The target is a DUF2934 domain-containing protein from an Acidobacteriota bacterium, and the sequence shown may be just one domain of it. Its site consists of helices and the loop between them. The binder is a helical minibinder of 66 residues.

Target sequence: MVGKPRHRRRNMDILTTIPVRLNGPDSIAPLLENVRQRIARRAYENFIERGAVYGHDLDNWLDAEREFIIKPFAETHTEGKDVFVEVILPKIELTNVAVHVAPRQFVISSDPDEDGLQLCQVIDLPVEISLASVDAEKLDKAIYISAGVASHE

Starting binder: MRGLSREEAREVGERAWARAERMGLPPYDQYLFVFRELADLAARRGLISPDEKRAVLRRLEAFRDR

This is the structural model for those sequences.
Amino acid sequence: MVGKPRHRRRNMDILTTIPVRLNGPDSIAPLLENVRQRIARRAYENFIERGAVYGHDLDNWLDAEREFIIKPFAETHTEGKDVFVEVILPKIELTNVAVHVAPRQFVISSDPDEDGLQLCQVIDLPVEISLASVDAEKLDKAIYISAGVASHE
Amino acid sequence: MRGLSREEAREVGERAWARAERMGLPPYDQYLFVFRELADLAARRGLISPDEKRAVLRRLEAFRDR
Repeated sequence: MVGKPRHRRRNMDILTTIPVRLNGPDSIAPLLENVRQRIARRAYENFIERGAVYGHDLDNWLDAEREFIIKPFAETHTEGKDVFVEVILPKIELTNVAVHVAPRQFVISSDPDEDGLQLCQVIDLPVEISLASVDAEKLDKAIYISAGVASHE
Repeated sequence: MRGLSREEAREVGERAWARAERMGLPPYDQYLFVFRELADLAARRGLISPDEKRAVLRRLEAFRDR
């Protein structure tokens, strides 16, 4: 049973948590464009495999997205002047997990694996945040992100 | 020729993809370009009506709405 050893709790967090790479907002558009390109190519393949039957075109896209893109569970809440996001990662191996930070969103990504499977989740934020205040740490299969609300709003 | 075989659809689609990539289109627009080329072929062969082609393309363009 987890007790309340404040000193031990901080030591455990330091020893078992690792920093998560933070990327600036300029990284978001290229990431999403690449993901969409991969989805588009697979949607085309689905269309061909289904015998080029019309009426399923949106399904082809959605099926491709579901095949390649892991969208982990994420929960956002605000507390005072801070925003907190918890992201629950799948139990599979993920390469180069990163958090991309913009004034009103986070994007969680990984590199695609050999099957093309990758993490990519856009998380809209309820308020504008201070980019310089963002911190992200991973513990076990969770990413914990914190940010301060931007003072001018 | 009665229908659009998977082999023919793939040949036409691959050429259309190559053209869309050379045009520098964003990924969803590449998909729309390729699909339009295939839908045009299917319509010319009577596999779909012009109204069916327009309806499907309208749906795909609405989904692009970004």

The site runs from the target's Glu33 to Glu65, with the loop spanning Gly51 to Gly55. Nothing here is measured in a lab: the structures and the effect of each change are all computed.

Each round modifies the running best, initially the starting binder, which has no reliably predicted position on the target. Changed residues always belong to the binder, and the residues they touch belong to the target.

Round 1 makes F63V in the third helix, where the starting phenylalanine has no dependable contacts. F63V renders the binder less potent at binding the target, as predicted, and is dropped. The variant has no settled position either, so contacts cannot explain the decline.

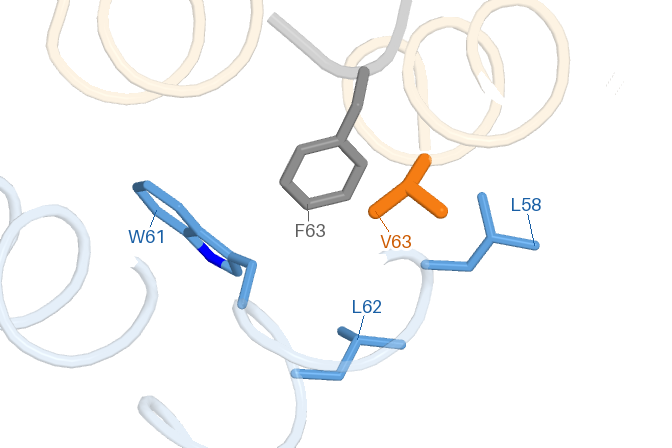
F63V near the target's Leu58, Trp61 and Leu62, with the old side chain gray, the new one orange and target residues blue. The close-ups each come from a single predicted structure, whose polar contacts are dashed; the text goes by what most predictions agree on, which may be fewer bonds.

Round 2 makes R66W at the binder's C-terminus, where the arginine likewise has no known partner. The predicted hold on the target is about the same, and the change is not kept. Even with a large aromatic group at its tail, the binder's placement remains uncertain.

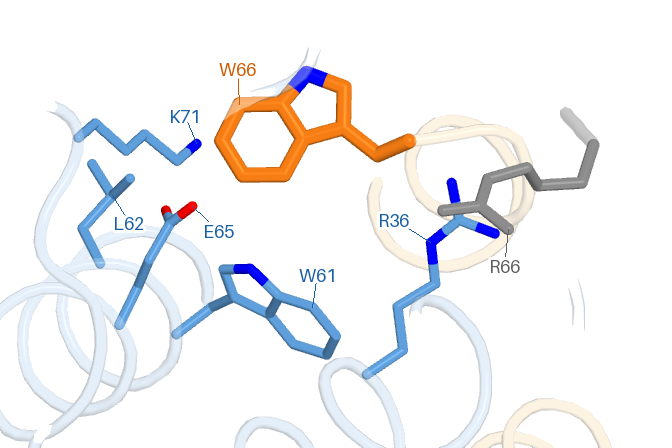
R66W near the target's Trp61, Leu62 and Glu65.

Round 3 pairs Y31F in the second helix with F63R in the third, neither old residue having established contacts. With these changes, predicted affinity rises, and the variant becomes the running best. The binder now takes a defined position, with its Phe31 against Ala40, Trp61 and Leu62. Its Arg63 also rests on Leu62, though close to the like charge of the target's Arg66. Shedding the hydroxyl may suit position 31 to this nonpolar patch, but neither change can be credited alone.

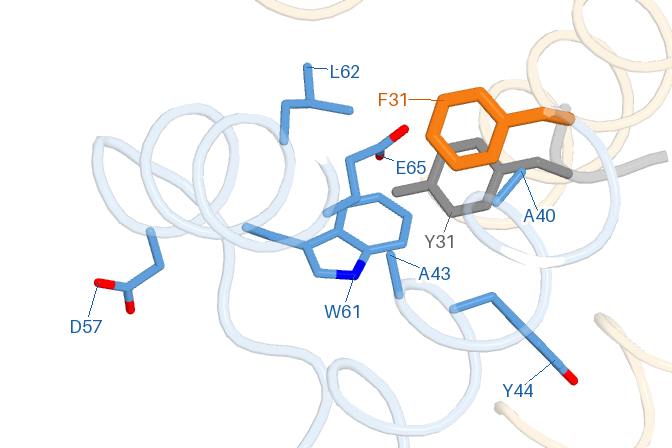
Y31F among the target's Ala40, Trp61 and Leu62.

Round 4 combines L4P and F35Q. The binder's Leu4, in the N-terminal loop, lies against Ala52, and its Phe35, in the second helix, against Phe47, Leu58 and Trp61. The variant is predicted to bind worse than the running best and is discarded. It loses its defined position. Glutamine may be too polar for that hydrophobic cluster, or proline may constrain the loop.

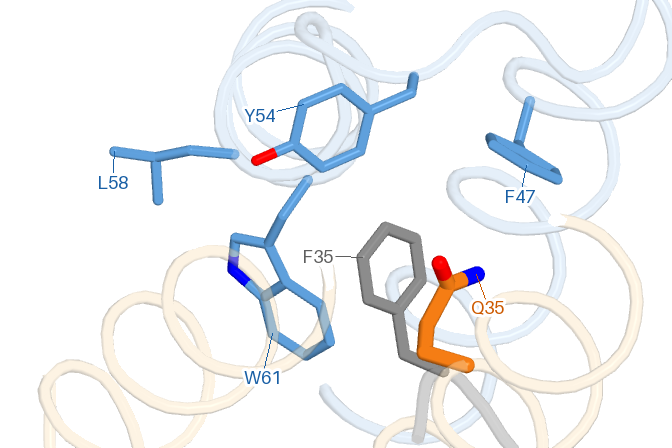
F35Q beside the target's Phe47, Leu58 and Trp61.

Round 5 makes G3V and L38F. The binder's Gly3 grazes Gly51 and Val53, while Leu38, in its second helix, leans on Tyr44. There is reason to expect weaker binding, and both are dropped. No dependable complex emerges. Each change adds bulk near the target, so crowding at either position is plausible.

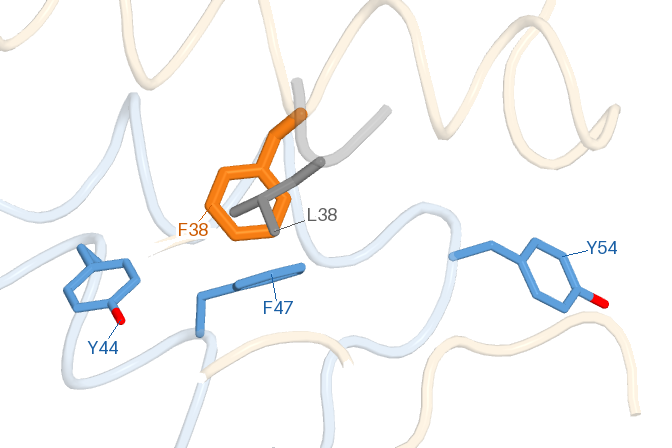
L38F beside the target's Tyr44, Phe47 and Tyr54.

Round 6 makes L38E alone, replacing the same leucine on Tyr44. In this variant, the modelled bond with the target is weaker than in the running best, which stays. The binder's placement becomes uncertain. In this setting, a carboxylate may gain too little to offset the lost nonpolar contact.

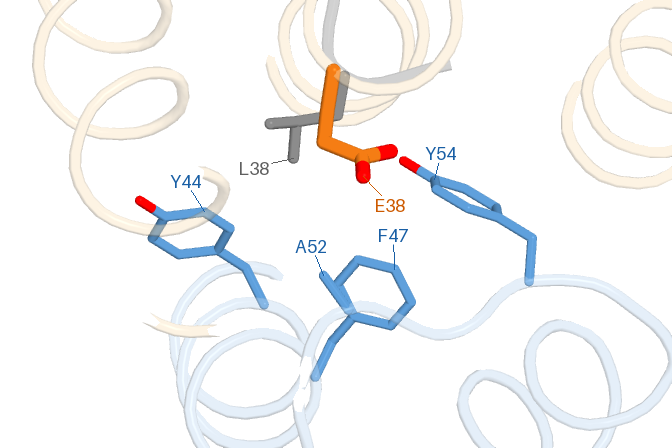
L38E near the target's Tyr44, Phe47 and Tyr54.

Round 7 makes E14S and R63H. Glu14, in the binder's first helix, forms a salt bridge with Arg41 and hydrogen bonds with Tyr44, and its Arg63 rests on Leu62. The pair renders the binder far less potent in the prediction and is rejected. The complex is no longer well defined. Serine cannot keep the salt bridge and histidine has less reach than arginine, so either could contribute.

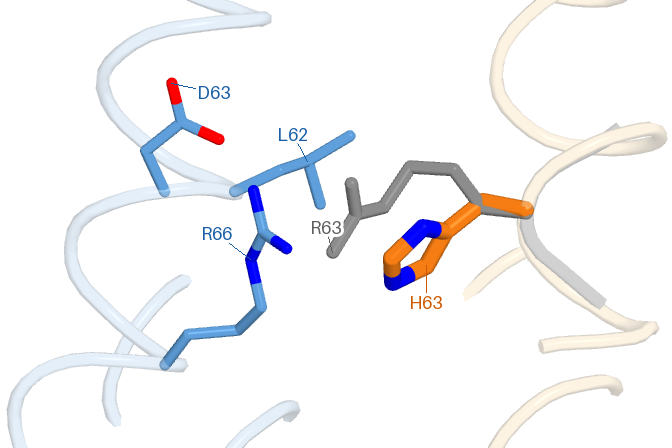
R63H near the target's Leu62, Asp63 and Arg66.

The change in round 8 is A9E, at a first-helix alanine that brushes Tyr44, Ile48 and Ala52. The predicted hold is looser, and alanine stays. The variant finds no reliable position, perhaps because a long, charged side chain fits poorly against this largely nonpolar surface.

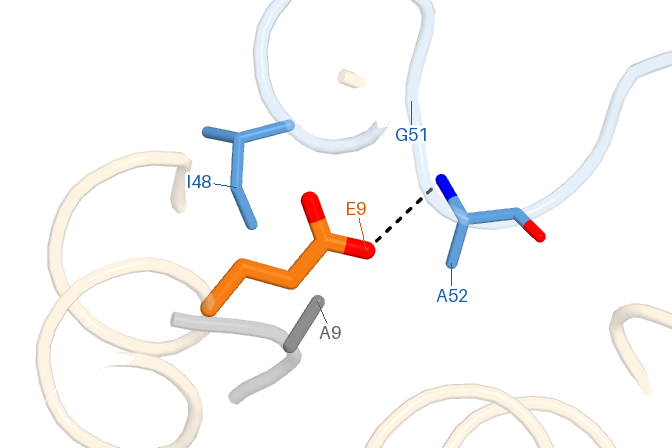
A9E near the target's Ile48, Gly51 and Ala52.

Round 9 makes G13W a turn further along, where the glycine lightly touches Tyr44. With G13W, computed affinity falls steeply, and the change is dropped. The binder again lacks a settled position. Glycine probably lets the helix approach the target closely, leaving no room for an indole ring.

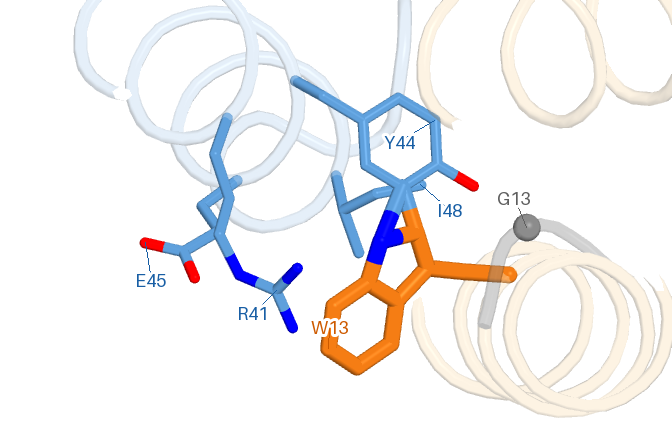
G13W beside the target's Arg41, Tyr44 and Ile48.

Round 10 makes F35M, replacing the ring that sits against Phe47, Leu58 and Trp61. The variant is predicted to bind better and becomes the running best. The binder's Met35 keeps the Phe47 contact and meets Tyr54, with which it also forms a backbone hydrogen bond. Its Tyr28 now reaches Trp61, its Phe31 trades Leu62 for Tyr44, and its Arg59 switches salt bridges from Asp59 to Asp57. A flexible but still nonpolar side chain may let the helix settle more snugly.

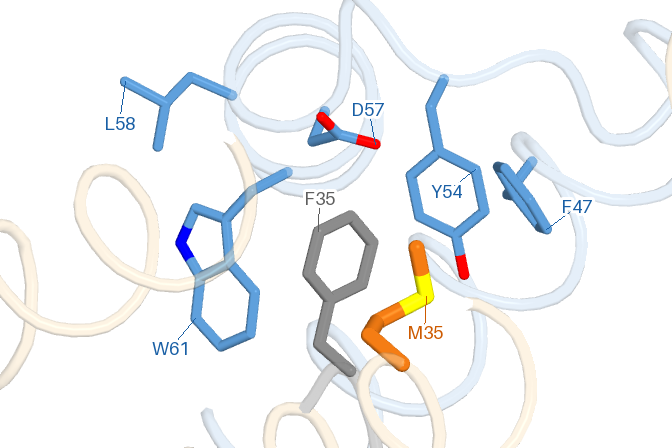
F35M among the target's Phe47, Tyr54, Leu58 and Trp61.

Round 11 makes L38E on this running best, where the leucine touches both Tyr44 and Phe47. There is reason to expect stronger binding, and the change is carried forward. The binder's Glu38 lies along Phe47 and Tyr54 and hydrogen bonds to the latter. Its Met1 and Gly3 pair backbone to backbone with Tyr54 and Ala52, although its Glu14 loses the salt bridge to Arg41. The only difference from round 6 is Met35, which presumably seats the helix so that the carboxylate can find a partner.

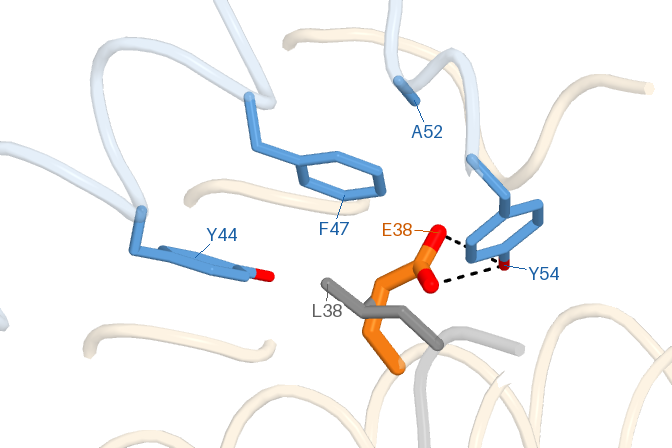
L38E among the target's Tyr44, Phe47 and Tyr54.

Round 12 combines R10L, A18E and A39H. In the binder's first helix, Arg10 forms a salt bridge with Glu45 and lies against Ile48, while Ala18 has no consistent contact. Its Ala39, in the second helix, touches Tyr54. The variant's modelled bond with the target is stronger, and it becomes the running best.

The binder's Leu10 keeps the Ile48 contact without the salt bridge, and its Glu18 stays clear of the target. Its His39 rests on Tyr54 and Asp57 and hydrogen bonds to the aspartate, which its Phe31 and Met35 now touch too. Backbone pairing with the target's loop passes to the binder's Leu4, opposite Ala52. Histidine, both aromatic and polar, seems well matched to its neighbours, but its share of the gain is not isolated.

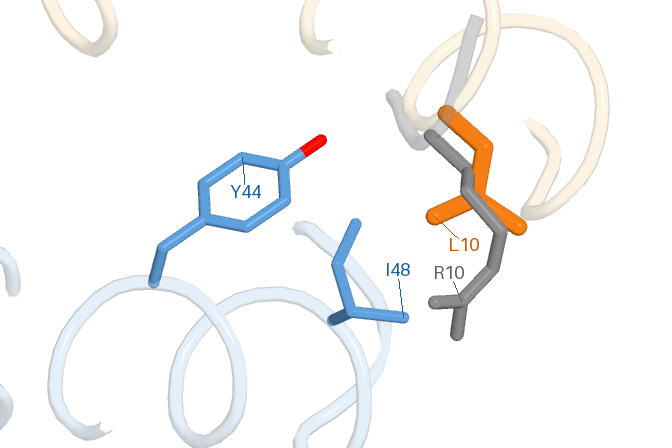
R10L beside the target's Tyr44 and Ile48.

Round 13 makes W17Y, P27L and R59L, one in each helix. The binder's Trp17 covers Ala40, Arg41 and Tyr44, its Pro27 sits against Glu33, Arg36 and Gln37, and its Arg59 skims Leu58. The changes render the binder far less potent, by prediction, and are discarded. No reliable complex remains. Tyrosine offers less surface than tryptophan, and leucine may disturb the start of the second helix, but the effects cannot be separated.

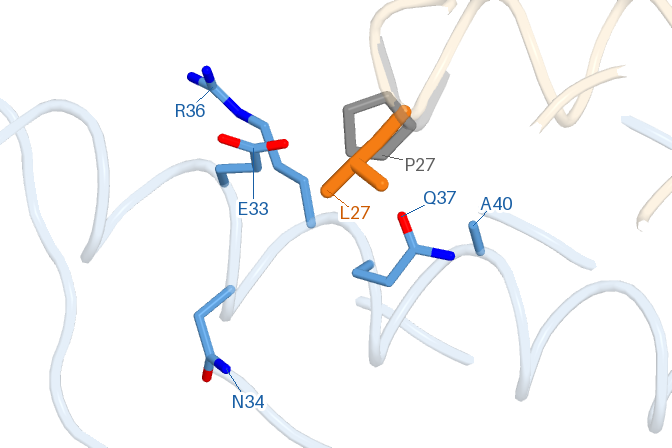
P27L near the target's Glu33, Arg36 and Gln37.

The changes in round 14 are R6K, L47E and E52Q. The binder's Arg6, in the first helix, leans on Ile48. Its Leu47, in a loop, grazes Tyr54, and its Glu52, in the third helix, both rests on and hydrogen bonds to that tyrosine. The predicted hold is looser, so none is kept. Lys6 still touches Ile48, Glu47 has no steady partner, and Gln52 stays on Tyr54 without the hydrogen bond. The binder's Met35 also leaves Tyr44. A poorer fit around Tyr54 is one possible cause.

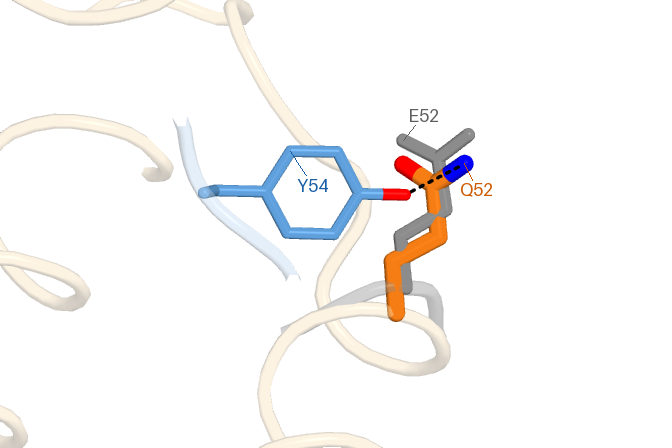
E52Q beside the target's Tyr54.

Round 15 makes R59L and L60G in the third helix, where the arginine skims Leu58 and the leucine lies across Asp57 and Leu58. With this pair, predicted affinity falls sharply, and the running best stands. The binder shifts, with its Leu59 against Asp57 and its Gly60 making a backbone hydrogen bond to that residue. Its Tyr28 gains hydrogen bonds, but its Met1 and Leu4 let go of the target's loop. Glycine removes a nonpolar side chain and tends to destabilize helices, which may explain the shift, though R59L could also contribute.

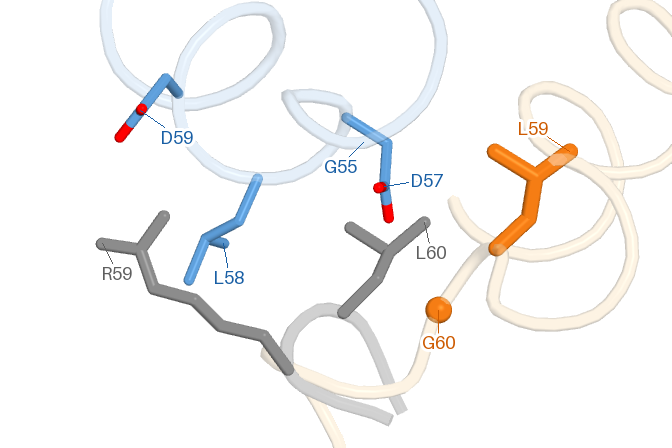
L60G and R59L near the target's Gly55, Asp57 and Leu58.

Round 16 makes E52D, shortening the glutamate that hydrogen bonds to Tyr54. The variant is predicted to bind about as well as the running best and is not adopted. The binder's Asp52 only brushes Tyr54 and its Arg63 loses a salt bridge to Glu65, while its Glu38 gains packing against Tyr44. The hydrogen bond from position 52 thus seems dispensable, and its loss alone probably does not explain round 14.

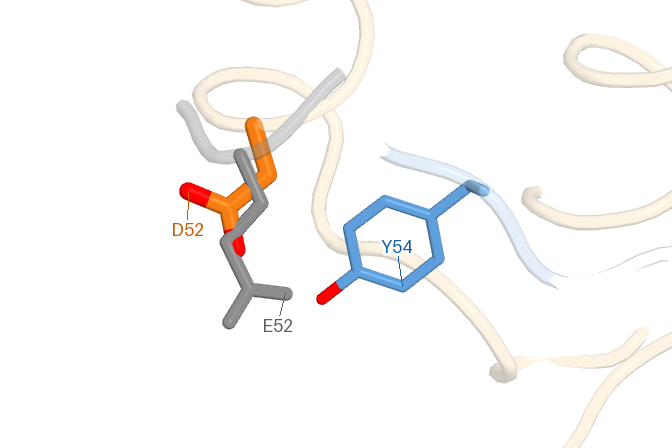
E52D beside the target's Tyr54.

Round 17 makes R6H, replacing the arginine that leans on Ile48. There is reason to expect weaker binding, and arginine stays. The binder's His6 scarcely reaches Ile48, and other contacts lapse: its Glu38 and Glu52 lose hydrogen bonds to Tyr44 and Tyr54, and its His39 loses packing against Asp57. A long side chain here may help hold the binder in register.

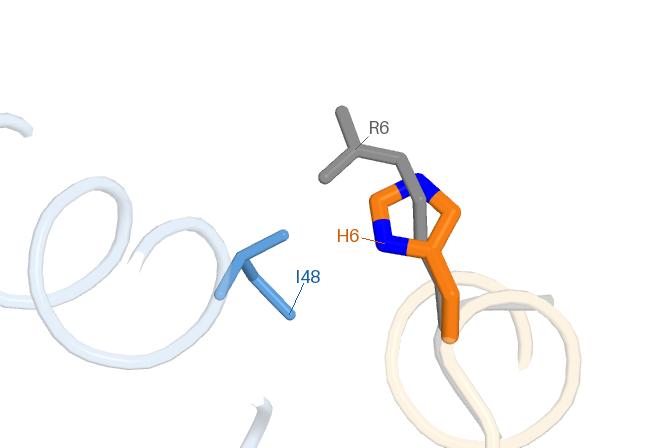
R6H beside the target's Ile48.

The best design overall is the one from round 12, carrying R10L, A18E, Y31F, F35M, L38E, A39H and F63R. It is predicted to bind far better than the start, with a confidently modelled interface.

Final binder: MRGLSREEALEVGERAWERAERMGLPPYDQFLFVMREEHDLAARRGLISPDEKRAVLRRLEARRDR

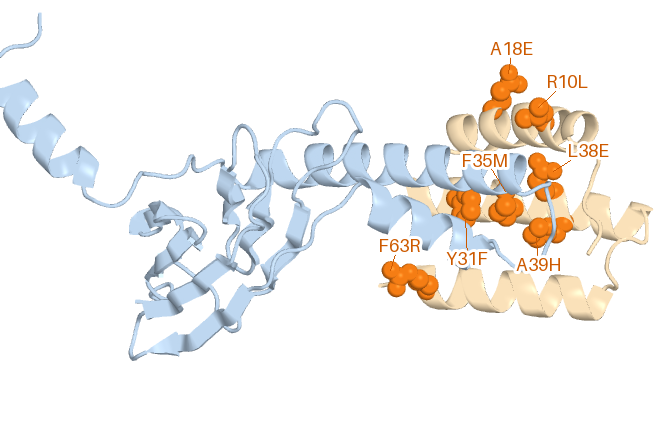
The final complex, with the target pale blue, the binder pale orange and side chains that differ from the start as orange spheres.

The predictions favor a binder that covers the target's Tyr44, Phe47, Leu58 and Trp61 with nonpolar side chains. In the binder's second helix, Tyr28, Phe31, Val34 and a flexible Met35 do this, joined by Leu60 from the third. Its Trp17 spans the target's Ala40, Arg41 and Tyr44, its Pro27 sits compactly by Gln37, and its long Arg6 and nonpolar Leu10 cover the target's Ile48.

Polar groups are favored where they have partners. In the binder, Glu21 pairs with the target's Arg41, His39 with Asp57, Arg63 with Glu65, and the Leu4 backbone with Ala52. Its Glu38 hydrogen bonds to Tyr44 in the final model, but glutamate there is predicted to help only once Met35 is present. Binder position 52 accepts either acidic residue.

The predictions argue against glutamate at binder position 9, tryptophan at 13 and histidine at 6, so positions 9 and 13 are best left small. Glutamine at 35, glycine at 60 and replacements for Trp17 or Pro27 also look unfavorable, though these are tested only alongside other changes.